A minibinder against a Bradyrhizobium monooxygenase family protein

The chemical problem at this site was to cover a helical surface and a neighbouring strand where hydrophobic side chains lay among charged ones. A binder had to bury the former while leaving the latter paired or solvated. The target was an antibiotic biosynthesis monooxygenase family protein from an unclassified Bradyrhizobium, possibly a single domain of it.

Target sequence: MRIPITVGNRPLTAPVHDGAQANTGPRQRPVVIINTFVTKAGKLDEFIALQDAARRRFAGQIPGLRGSRMHRSRDGETAVLITAFNTLHDQKSWLASDLFAEHRAQILPLIEHASPKAFDIVYEAGEI

Starting binder, 90 residues: MALSDEEKERLVRKAWRKIEREFGFDEENYEIALKIFERYGVDVEDFEKVIKLFIKEYRKAKKRIPGSDDEDPNAFLQTLFDAIDEVKNA

Co-folded model of the target and the binder:
């Protein structure tokens, strides 16, 4: 079993405009976590609803989280959560947190397994 | 029977050295693992089982990507969580 990562409600958007970057230094490209969940039979929508509720509950409480996007597969068998963190350390710290442990206990009964992997952004084009 | 906190730490560190030698993990990985052991209630009786399972499963992950120097933090962390779950739910 792998632990999904749920994030706050700060959506990923085009780079924040102008002066914030200049005053805080250049923003590094985030570490992107792509986590594929296979849920127990009949639990996909319940899992997604639980993730969405947790996302709203934890809004603003996950240091370094930039945003996330949840996907349901067209065949109805998997969910894919894409999460972006400022640094690898932030993502590791989140997974070691009390909030994550509480969330993990709630989702474990709904999933068969999770398959998270970290990615670097190579390029971004268009709106997605 | 209860071991002192110092005796527990020594045993955990000794077992973790096997992981460091085989996989090249650093001190940050150890510190994070300790936090995870504490939060998920992995005590002395469980941690050697967890370490054994971790080594077994992480070897499999490394074989799929031979020669890679890049650490995937999720490979380390997910393998650790999976090992804890197996021992605690056994």
């Amino acid at each position: 079993m792998r632990i999904p990562i749920t994030v706050g409600n700060r959506p990923l958007t085009a780079p924040v405009h102008d002066g914030a970057q200049a005053n805080t230094g250049p923003r590094q490209r985030p570490v992107v976590i792509i986590n594929t969940f296979v849920t127990k039979a009949g639990k996909l929508d319940e899992f997604i609803a639980l993730q969405d509720a947790a996302r709203r509950r934890f809004a603003g409480q996950i240091p370094g989280l930039r945003g996330s996007r949840m996907h349901r597969s067209r065949d109805g068998e998997t969910a894919v959560l894409i999460t972006a963190f400022n640094t690898l350390h932030d993502q590791k710290s989140w997974l070691a947190s009390d909030l994550f442990a509480e969330h993990r206990a709630q989702i474990l009964p709904l999933i068969e397994h999770a398959s998270p992997k970290a990615f670097d952004i190579v390029y971004e084009a268009g709106e997605i | 029977m209860a071991l002192s906190d110092e005796e527990k730490e020594r045993l955990v560190r000794k077992a973790w050295r096997k992981i460091e030698r085989e996989f090249g993990f650093d001190e940050e990985n150890y510190e994070i693992a300790l936090k995870i052991f504490e939060r998920y209630g992995v005590d002395v009786e469980d941690f050697e089982k967890v370490i054994k399972l971790f080594i077994k499963e992480y070897r499999k992950a490394k074989k799929r990507i031979p020669g890679s120097d890049d650490e995937d933090p999720n490979a380390f962390l997910q393998t650790l969580f999976d090992a804890i779950d197996e021992v605690k739910n056994a």

All structures and outcomes here were computed, and no affinity was measured. The starting binder approached the target with helix 2, helix 4 and the loop before helix 4. Each step mutated the running best and was compared with it.

Step 1. The P73I variant showed reduced predicted binding. The binder's Pro73, at the start of helix 4, had rested against target Leu88 and Lys92. Proline suits the first turn of a helix, and isoleucine may have disturbed that geometry, but the variant could not be placed reliably enough to tell.

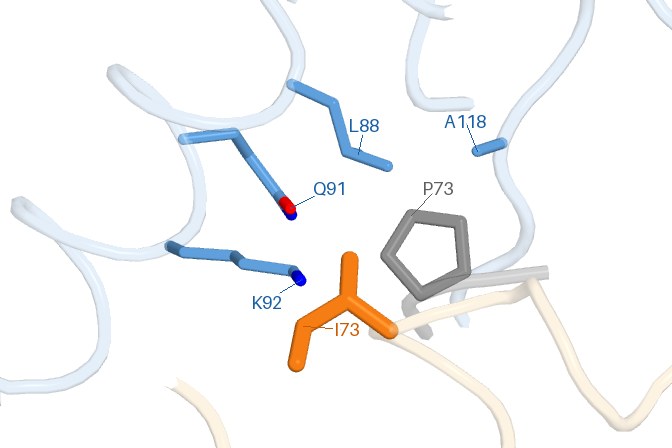
P73I beside target Leu88, Gln91, Lys92 and Ala118, with the old side chain gray, the new one orange and target residues blue. These views use one predicted model apiece and draw its polar contacts as dashes; the text goes by what most predictions agree on, which may be fewer bonds.

Step 2. With K35D, the modelled association seemed to deteriorate. Lys35, on binder helix 2, had only grazed target Ala96, and the variant's placement was uncertain. So slight a contact explained little, although aspartate's low helix propensity may have mattered.

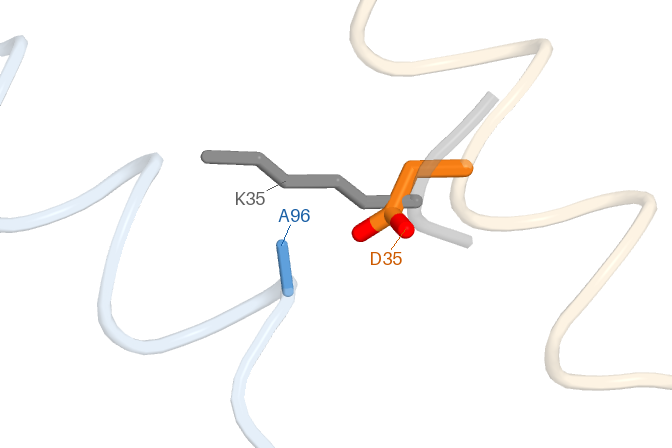
K35D beside target Ala96.

Step 3. L77I left predicted binding about where it was. Leu77, on binder helix 4, had packed against target Lys92 and Leu95, whereas isoleucine reached only Leu95. The binder shifted and its Glu71 formed a salt bridge with Lys92, perhaps offsetting the lost packing. The mutation was not kept.

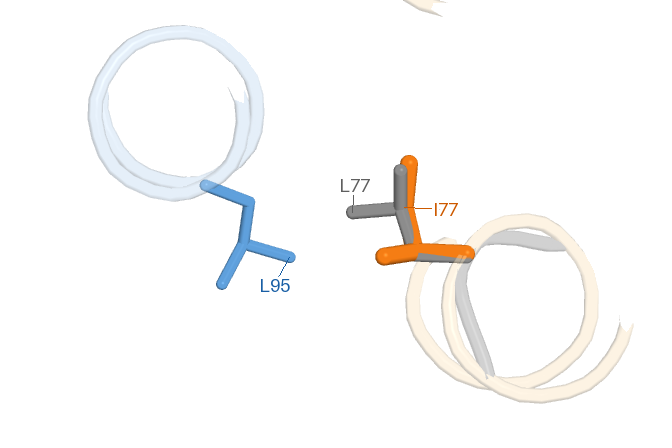
L77I near target Leu95, with the old binder laid onto the new pose.

Step 4. The Q78F variant showed essentially unchanged predicted binding. Gln78, on binder helix 4, had lain against Pro116 in the target strand. Aromatic rings can stack on proline, but no trustworthy pose showed whether this one did, and glutamine stayed.

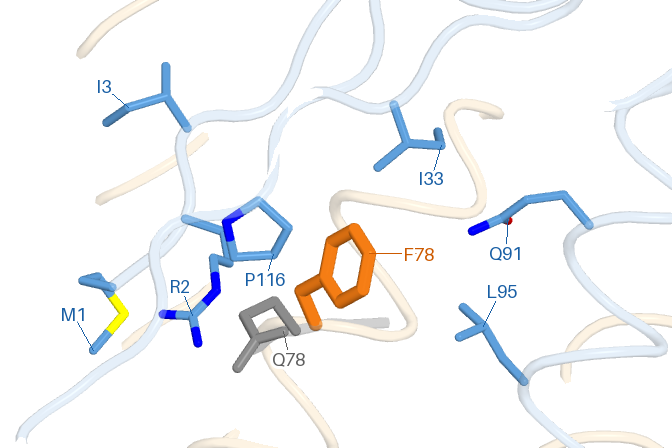
Q78F with target residues including Ile33, Gln91, Leu95 and Pro116.

Step 5. For Q78L, predicted binding went down. Leucine might also have covered target Pro116, but again the arrangement was unresolved. Taken with the phenylalanine result, this suggested that hydrophobicity alone offered no advantage at binder position 78.

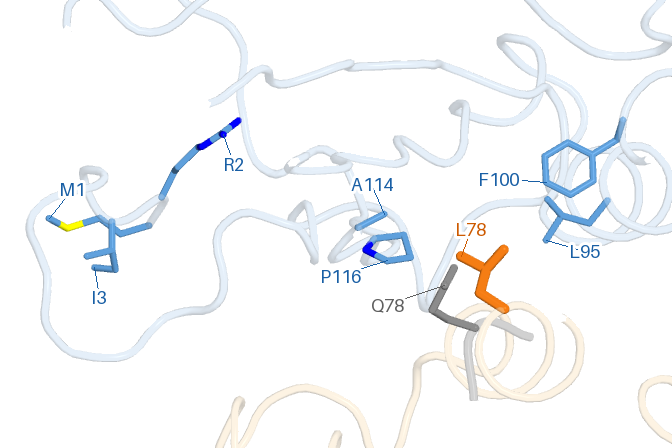
Q78L with target residues including Leu95, Phe100, Ala114 and Pro116.

Step 6. With D72Y and D82Y together, the modelled association appeared to weaken. The binder's loop residue Asp72 had packed against target Lys117 and Ala118 and hydrogen-bonded to the Ala118 backbone, while Asp82, on helix 4, had no lasting contact. Losing the loop's grip was a plausible cause, but the mutations were not separated and the model gave no dependable pose.

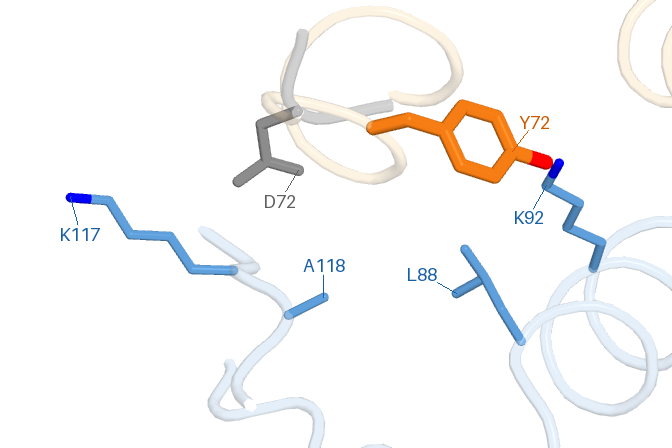
D72Y near target Leu88, Lys92, Lys117 and Ala118.

Step 7. The variant carrying I36V and L77N showed poorer predicted binding. Binder Ile36, on helix 2, had covered target Ala96, and Leu77 had met target Lys92 and Leu95. Valine shortened one hydrophobic side chain and asparagine made the other polar. Either could have loosened the packing, though the variant was not docked convincingly.

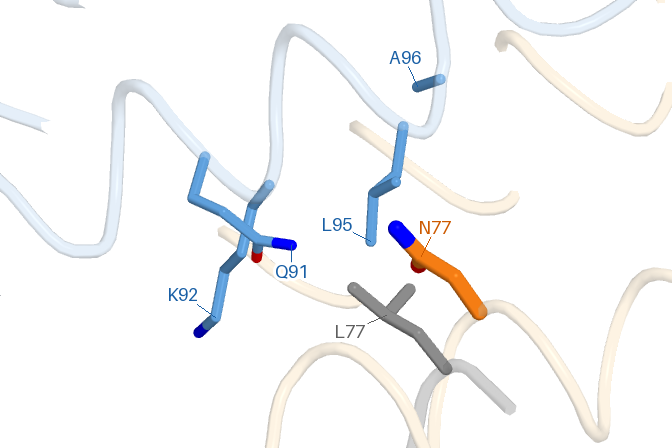
L77N near target Gln91, Lys92, Leu95 and Ala96.

Step 8. R39E lowered predicted binding. Arg39, on binder helix 2, had hydrogen-bonded to the backbone of target Ala96, packed against Ser97 and Asp98, and formed a salt bridge with Asp98. The new pose was uncertain, but glutamate could not donate that hydrogen bond and would probably have repelled the aspartate.

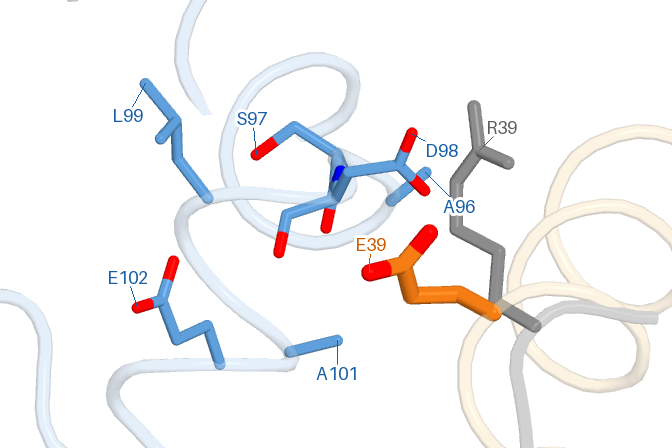
R39E near target Ala96, Ser97 and Asp98, with the variant laid onto the earlier design's pose.

Step 9. With E28T and L77D, the computed association seemed to suffer. Glu28, on binder helix 2, had hydrogen-bonded to target His89, which threonine might have been too short to reach. Aspartate at binder position 77 would have brought a charge against target Leu95. Both explanations remained conjecture, with paired mutations and no reliable pose.

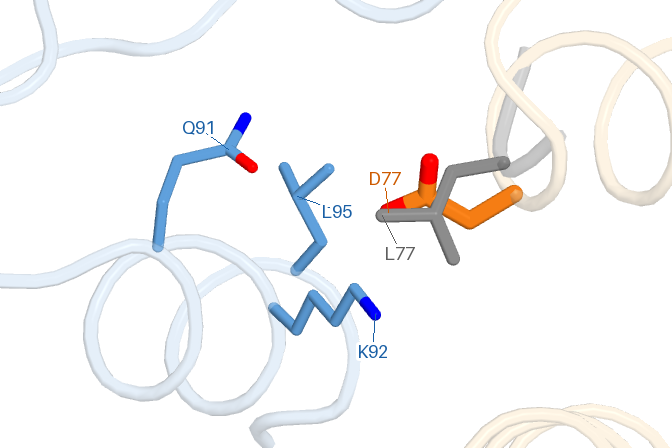
L77D near target Gln91, Lys92 and Leu95, with the variant laid onto the earlier design's pose.

Step 10. The L77F variant showed greatly improved predicted binding and became the running best. Phenylalanine met the same target residues as leucine, Lys92 and Leu95, but the binder settled differently. Its Glu28 now also packed against target His89, and its Asn29 hydrogen-bonded to Lys92. The broad ring probably fitted the leucine and the lysine's aliphatic stem better, and may have helped seat helix 2.

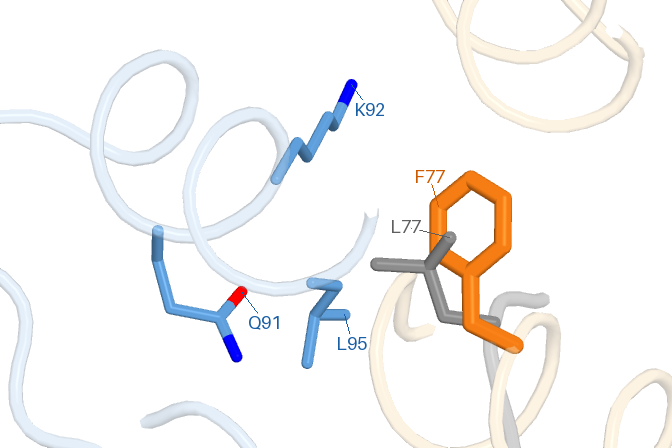
L77F near target Gln91, Lys92 and Leu95.

Step 11. For I32F with Q78E, predicted binding fell. Ile32, on binder helix 2, had packed against target Lys92, and phenylalanine spread onto His89, Ser93 and Ala96 as well. Binder Glu78 kept target Pro116 but lost the Ala114 contact that glutamine had in the running best. The binder moved, parting its Glu28 and Asn29 from Lys92 and its Asn74 from target Ile33, losses that may have outweighed the ring's wider reach.

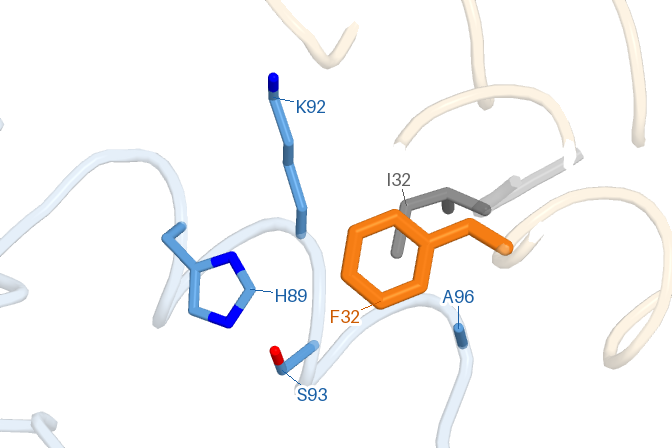
I32F near target His89, Lys92, Ser93 and Ala96.

Step 12. With I32Q and F81W, the modelled association deteriorated sharply. Binder Gln32 kept target Lys92 and added Ala96, while Trp81, on helix 4, met target Phe100 and Arg104 just as Phe81 had. Elsewhere, binder Lys35, Tyr40 and Asn74 lost target Ala96, Ala101 and Ile33, respectively. The larger indole may have propped the interface open, but the polar glutamine could equally have been responsible.

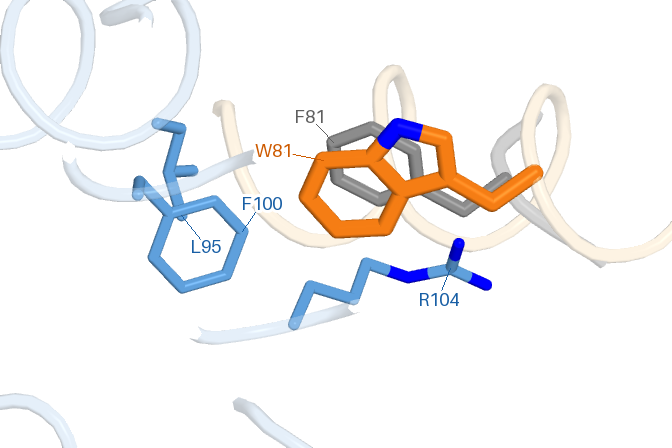
F81W near target Leu95, Phe100 and Arg104.

Step 13. The variant with I32Y and A75L showed reduced predicted binding. Binder Tyr32 hydrogen-bonded to target His89 and Ser93 and packed against Lys92 and Ala96. On helix 4, Ala75 had brushed target Pro116, but leucine found no steady partner. Binder Glu28 lost its packing on His89 and Lys92, and Asn29 its hydrogen bond to Lys92, suggesting that the tyrosine made its contacts at its neighbours' expense.

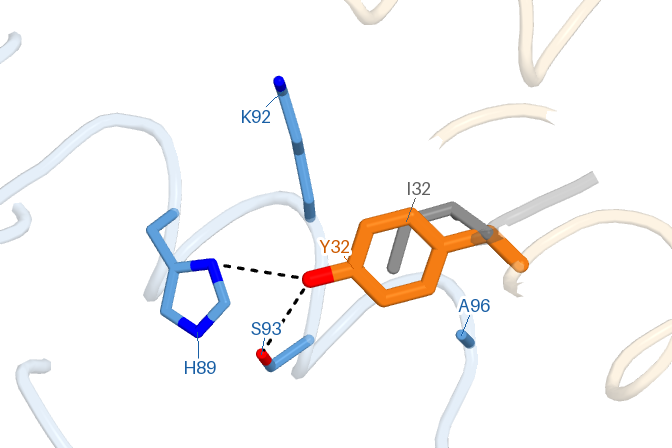
I32Y near target His89, Lys92, Ser93 and Ala96.

Step 14. K35R with D72K brought a large drop in predicted binding. Binder Arg35 packed against target Ala96 as lysine had, but Lys72 lost the aspartate's hold on target Lys117 and Ala118, including the backbone hydrogen bond, and the pose shifted. Placing a positive charge near Lys117 looked the likelier cause, although it was not tested alone.

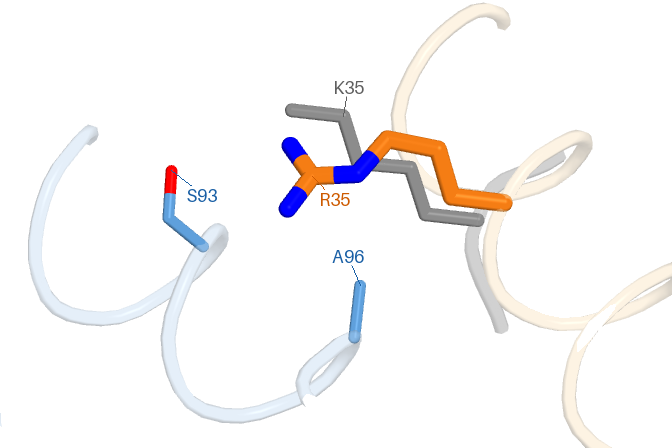
K35R near target Ser93 and Ala96, with the old binder laid onto the new pose.

Step 15. With I36S and F81Y, the computed association seemed to weaken. Binder Ser36 no longer reached target Ala96, while Tyr81 retained target Phe100 and Arg104. In the shifted pose, binder Phe77 reached Ala96 and Gln78 hydrogen-bonded to the target's Ala114 backbone, but binder Glu28 left His89 and Ile32 left Lys92. Helix 2 appeared to have loosened, possibly for want of the isoleucine's bulk.

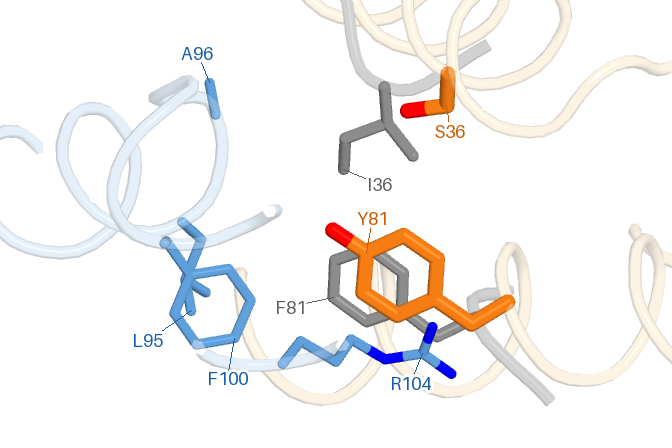
F81Y and I36S near target Leu95, Ala96, Phe100 and Arg104.

Step 16. The variant with L11I and D82E showed improved predicted binding and became the running best. Binder position 11, on helix 1, stayed off the interface, while the longer Glu82 just reached target His113 and Ala114. Binder Gln78 gained a hydrogen bond to the Ala114 backbone, and Asn74 lost target Ile33. A better fit along the strand was plausible, but these modest changes did not establish which mutation helped.

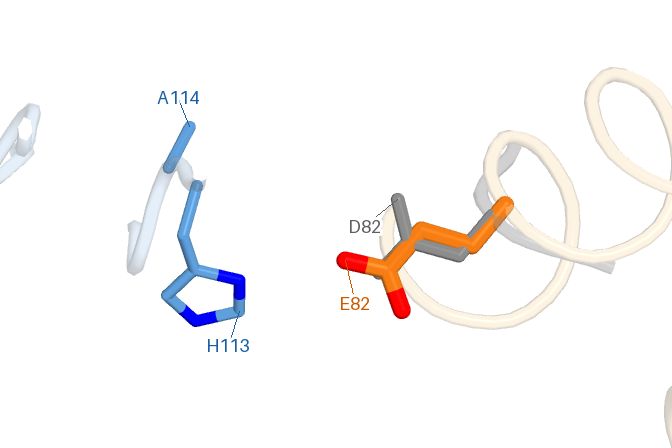
D82E near target His113 and Ala114.

Step 17. For I32F alone, predicted binding went down. Binder Ile32 had by now packed against both target Lys92 and Ala96, and the ring added His89 and Ser93. The pose shifted, and binder Asn29 lost its hydrogen bond to Lys92. This isolated the phenylalanine as unfavorable, probably because its bulk displaced helix 2.

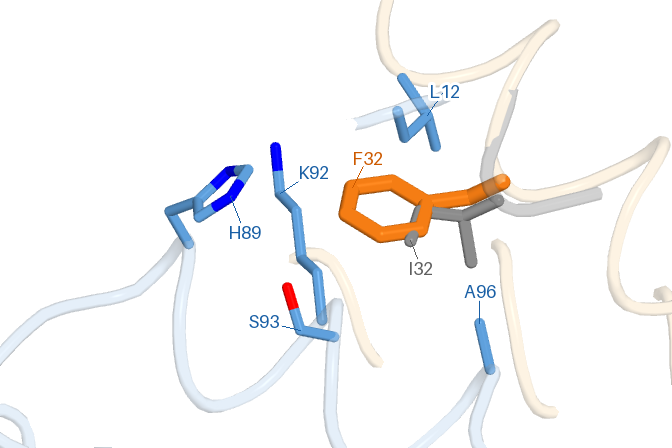
I32F near target His89, Lys92, Ser93 and Ala96, with the old binder laid onto the new pose.

Step 18. With I32F and Q78E, now on the newer running best, the modelled association again seemed to deteriorate. The ring spread over the same target residues, and the binder shifted, costing its Glu28 the packing on His89 and Lys92 and its Asn29 the bond to Lys92. Binder Glu78 kept target Pro116 but, lacking glutamine's amide donor, lost the hydrogen bond to the Ala114 backbone. Since I32F was unfavorable by itself, the glutamate's share remained unclear.

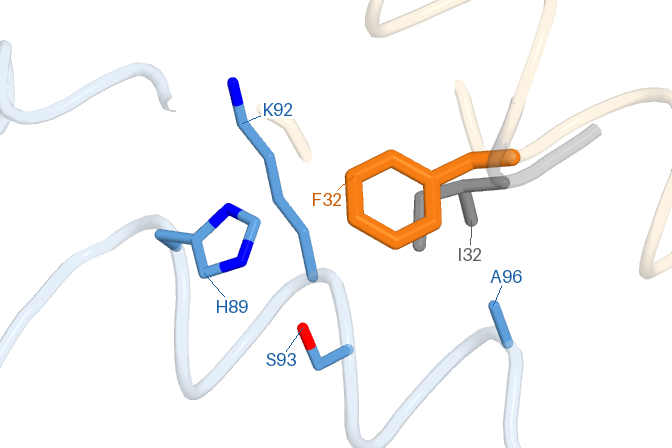
I32F near target His89, Lys92, Ser93 and Ala96, with the old binder overlaid on the double mutant's pose.

The best design overall came from step 16 and carried L11I, L77F and D82E. Its interface was modelled with confidence, and its predicted binding was far better than that of the starting binder.

Final binder: MALSDEEKERIVRKAWRKIEREFGFDEENYEIALKIFERYGVDVEDFEKVIKLFIKEYRKAKKRIPGSDDEDPNAFFQTLFEAIDEVKNA

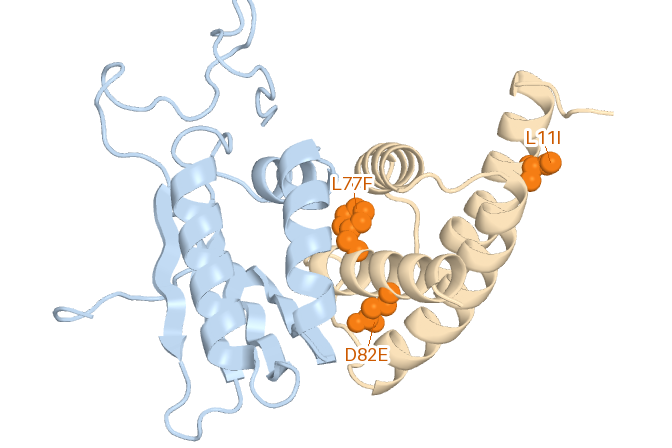
The final complex, with the target pale blue, the binder pale orange and side chains that differ from the start as orange spheres.

The predictions favored a hydrophobic center on binder helix 4, with Phe77 against target Lys92 and Leu95, Phe81 against Leu95, Phe100 and Arg104, and Pro73 against Leu88 and Lys92. Phenylalanine at 77 was the clearest single gain. On helix 2 they favored aliphatic side chains, with Ile32 and Ile36 over target Ala96, and Lys35 alongside.

Around that center, the preferred binder offered complementary polar groups: Glu28 to target His89 and Lys92, Asn29 to Lys92, Arg39 to Asp98, Asn74 to Gln91 and Asp85 to Arg104. Asp72 and Gln78 hydrogen-bonded to the target strand's backbone at Ala118 and Ala114, with Glu82 nearby. Some of these positions were never varied, so their support was structural only.

The predictions argued against reversing the charge at binder position 35 or 39, placing isoleucine at 73 or leucine at 78, and putting an aromatic ring at 32, which touched more of the target but cost neighbouring contacts. More tentatively, since these came only in pairs, they disfavored replacing Asp72, shrinking Ile36, making position 77 polar or enlarging Phe81. They pointed to a closely fitted hydrophobic center that left the surrounding polar contacts within reach.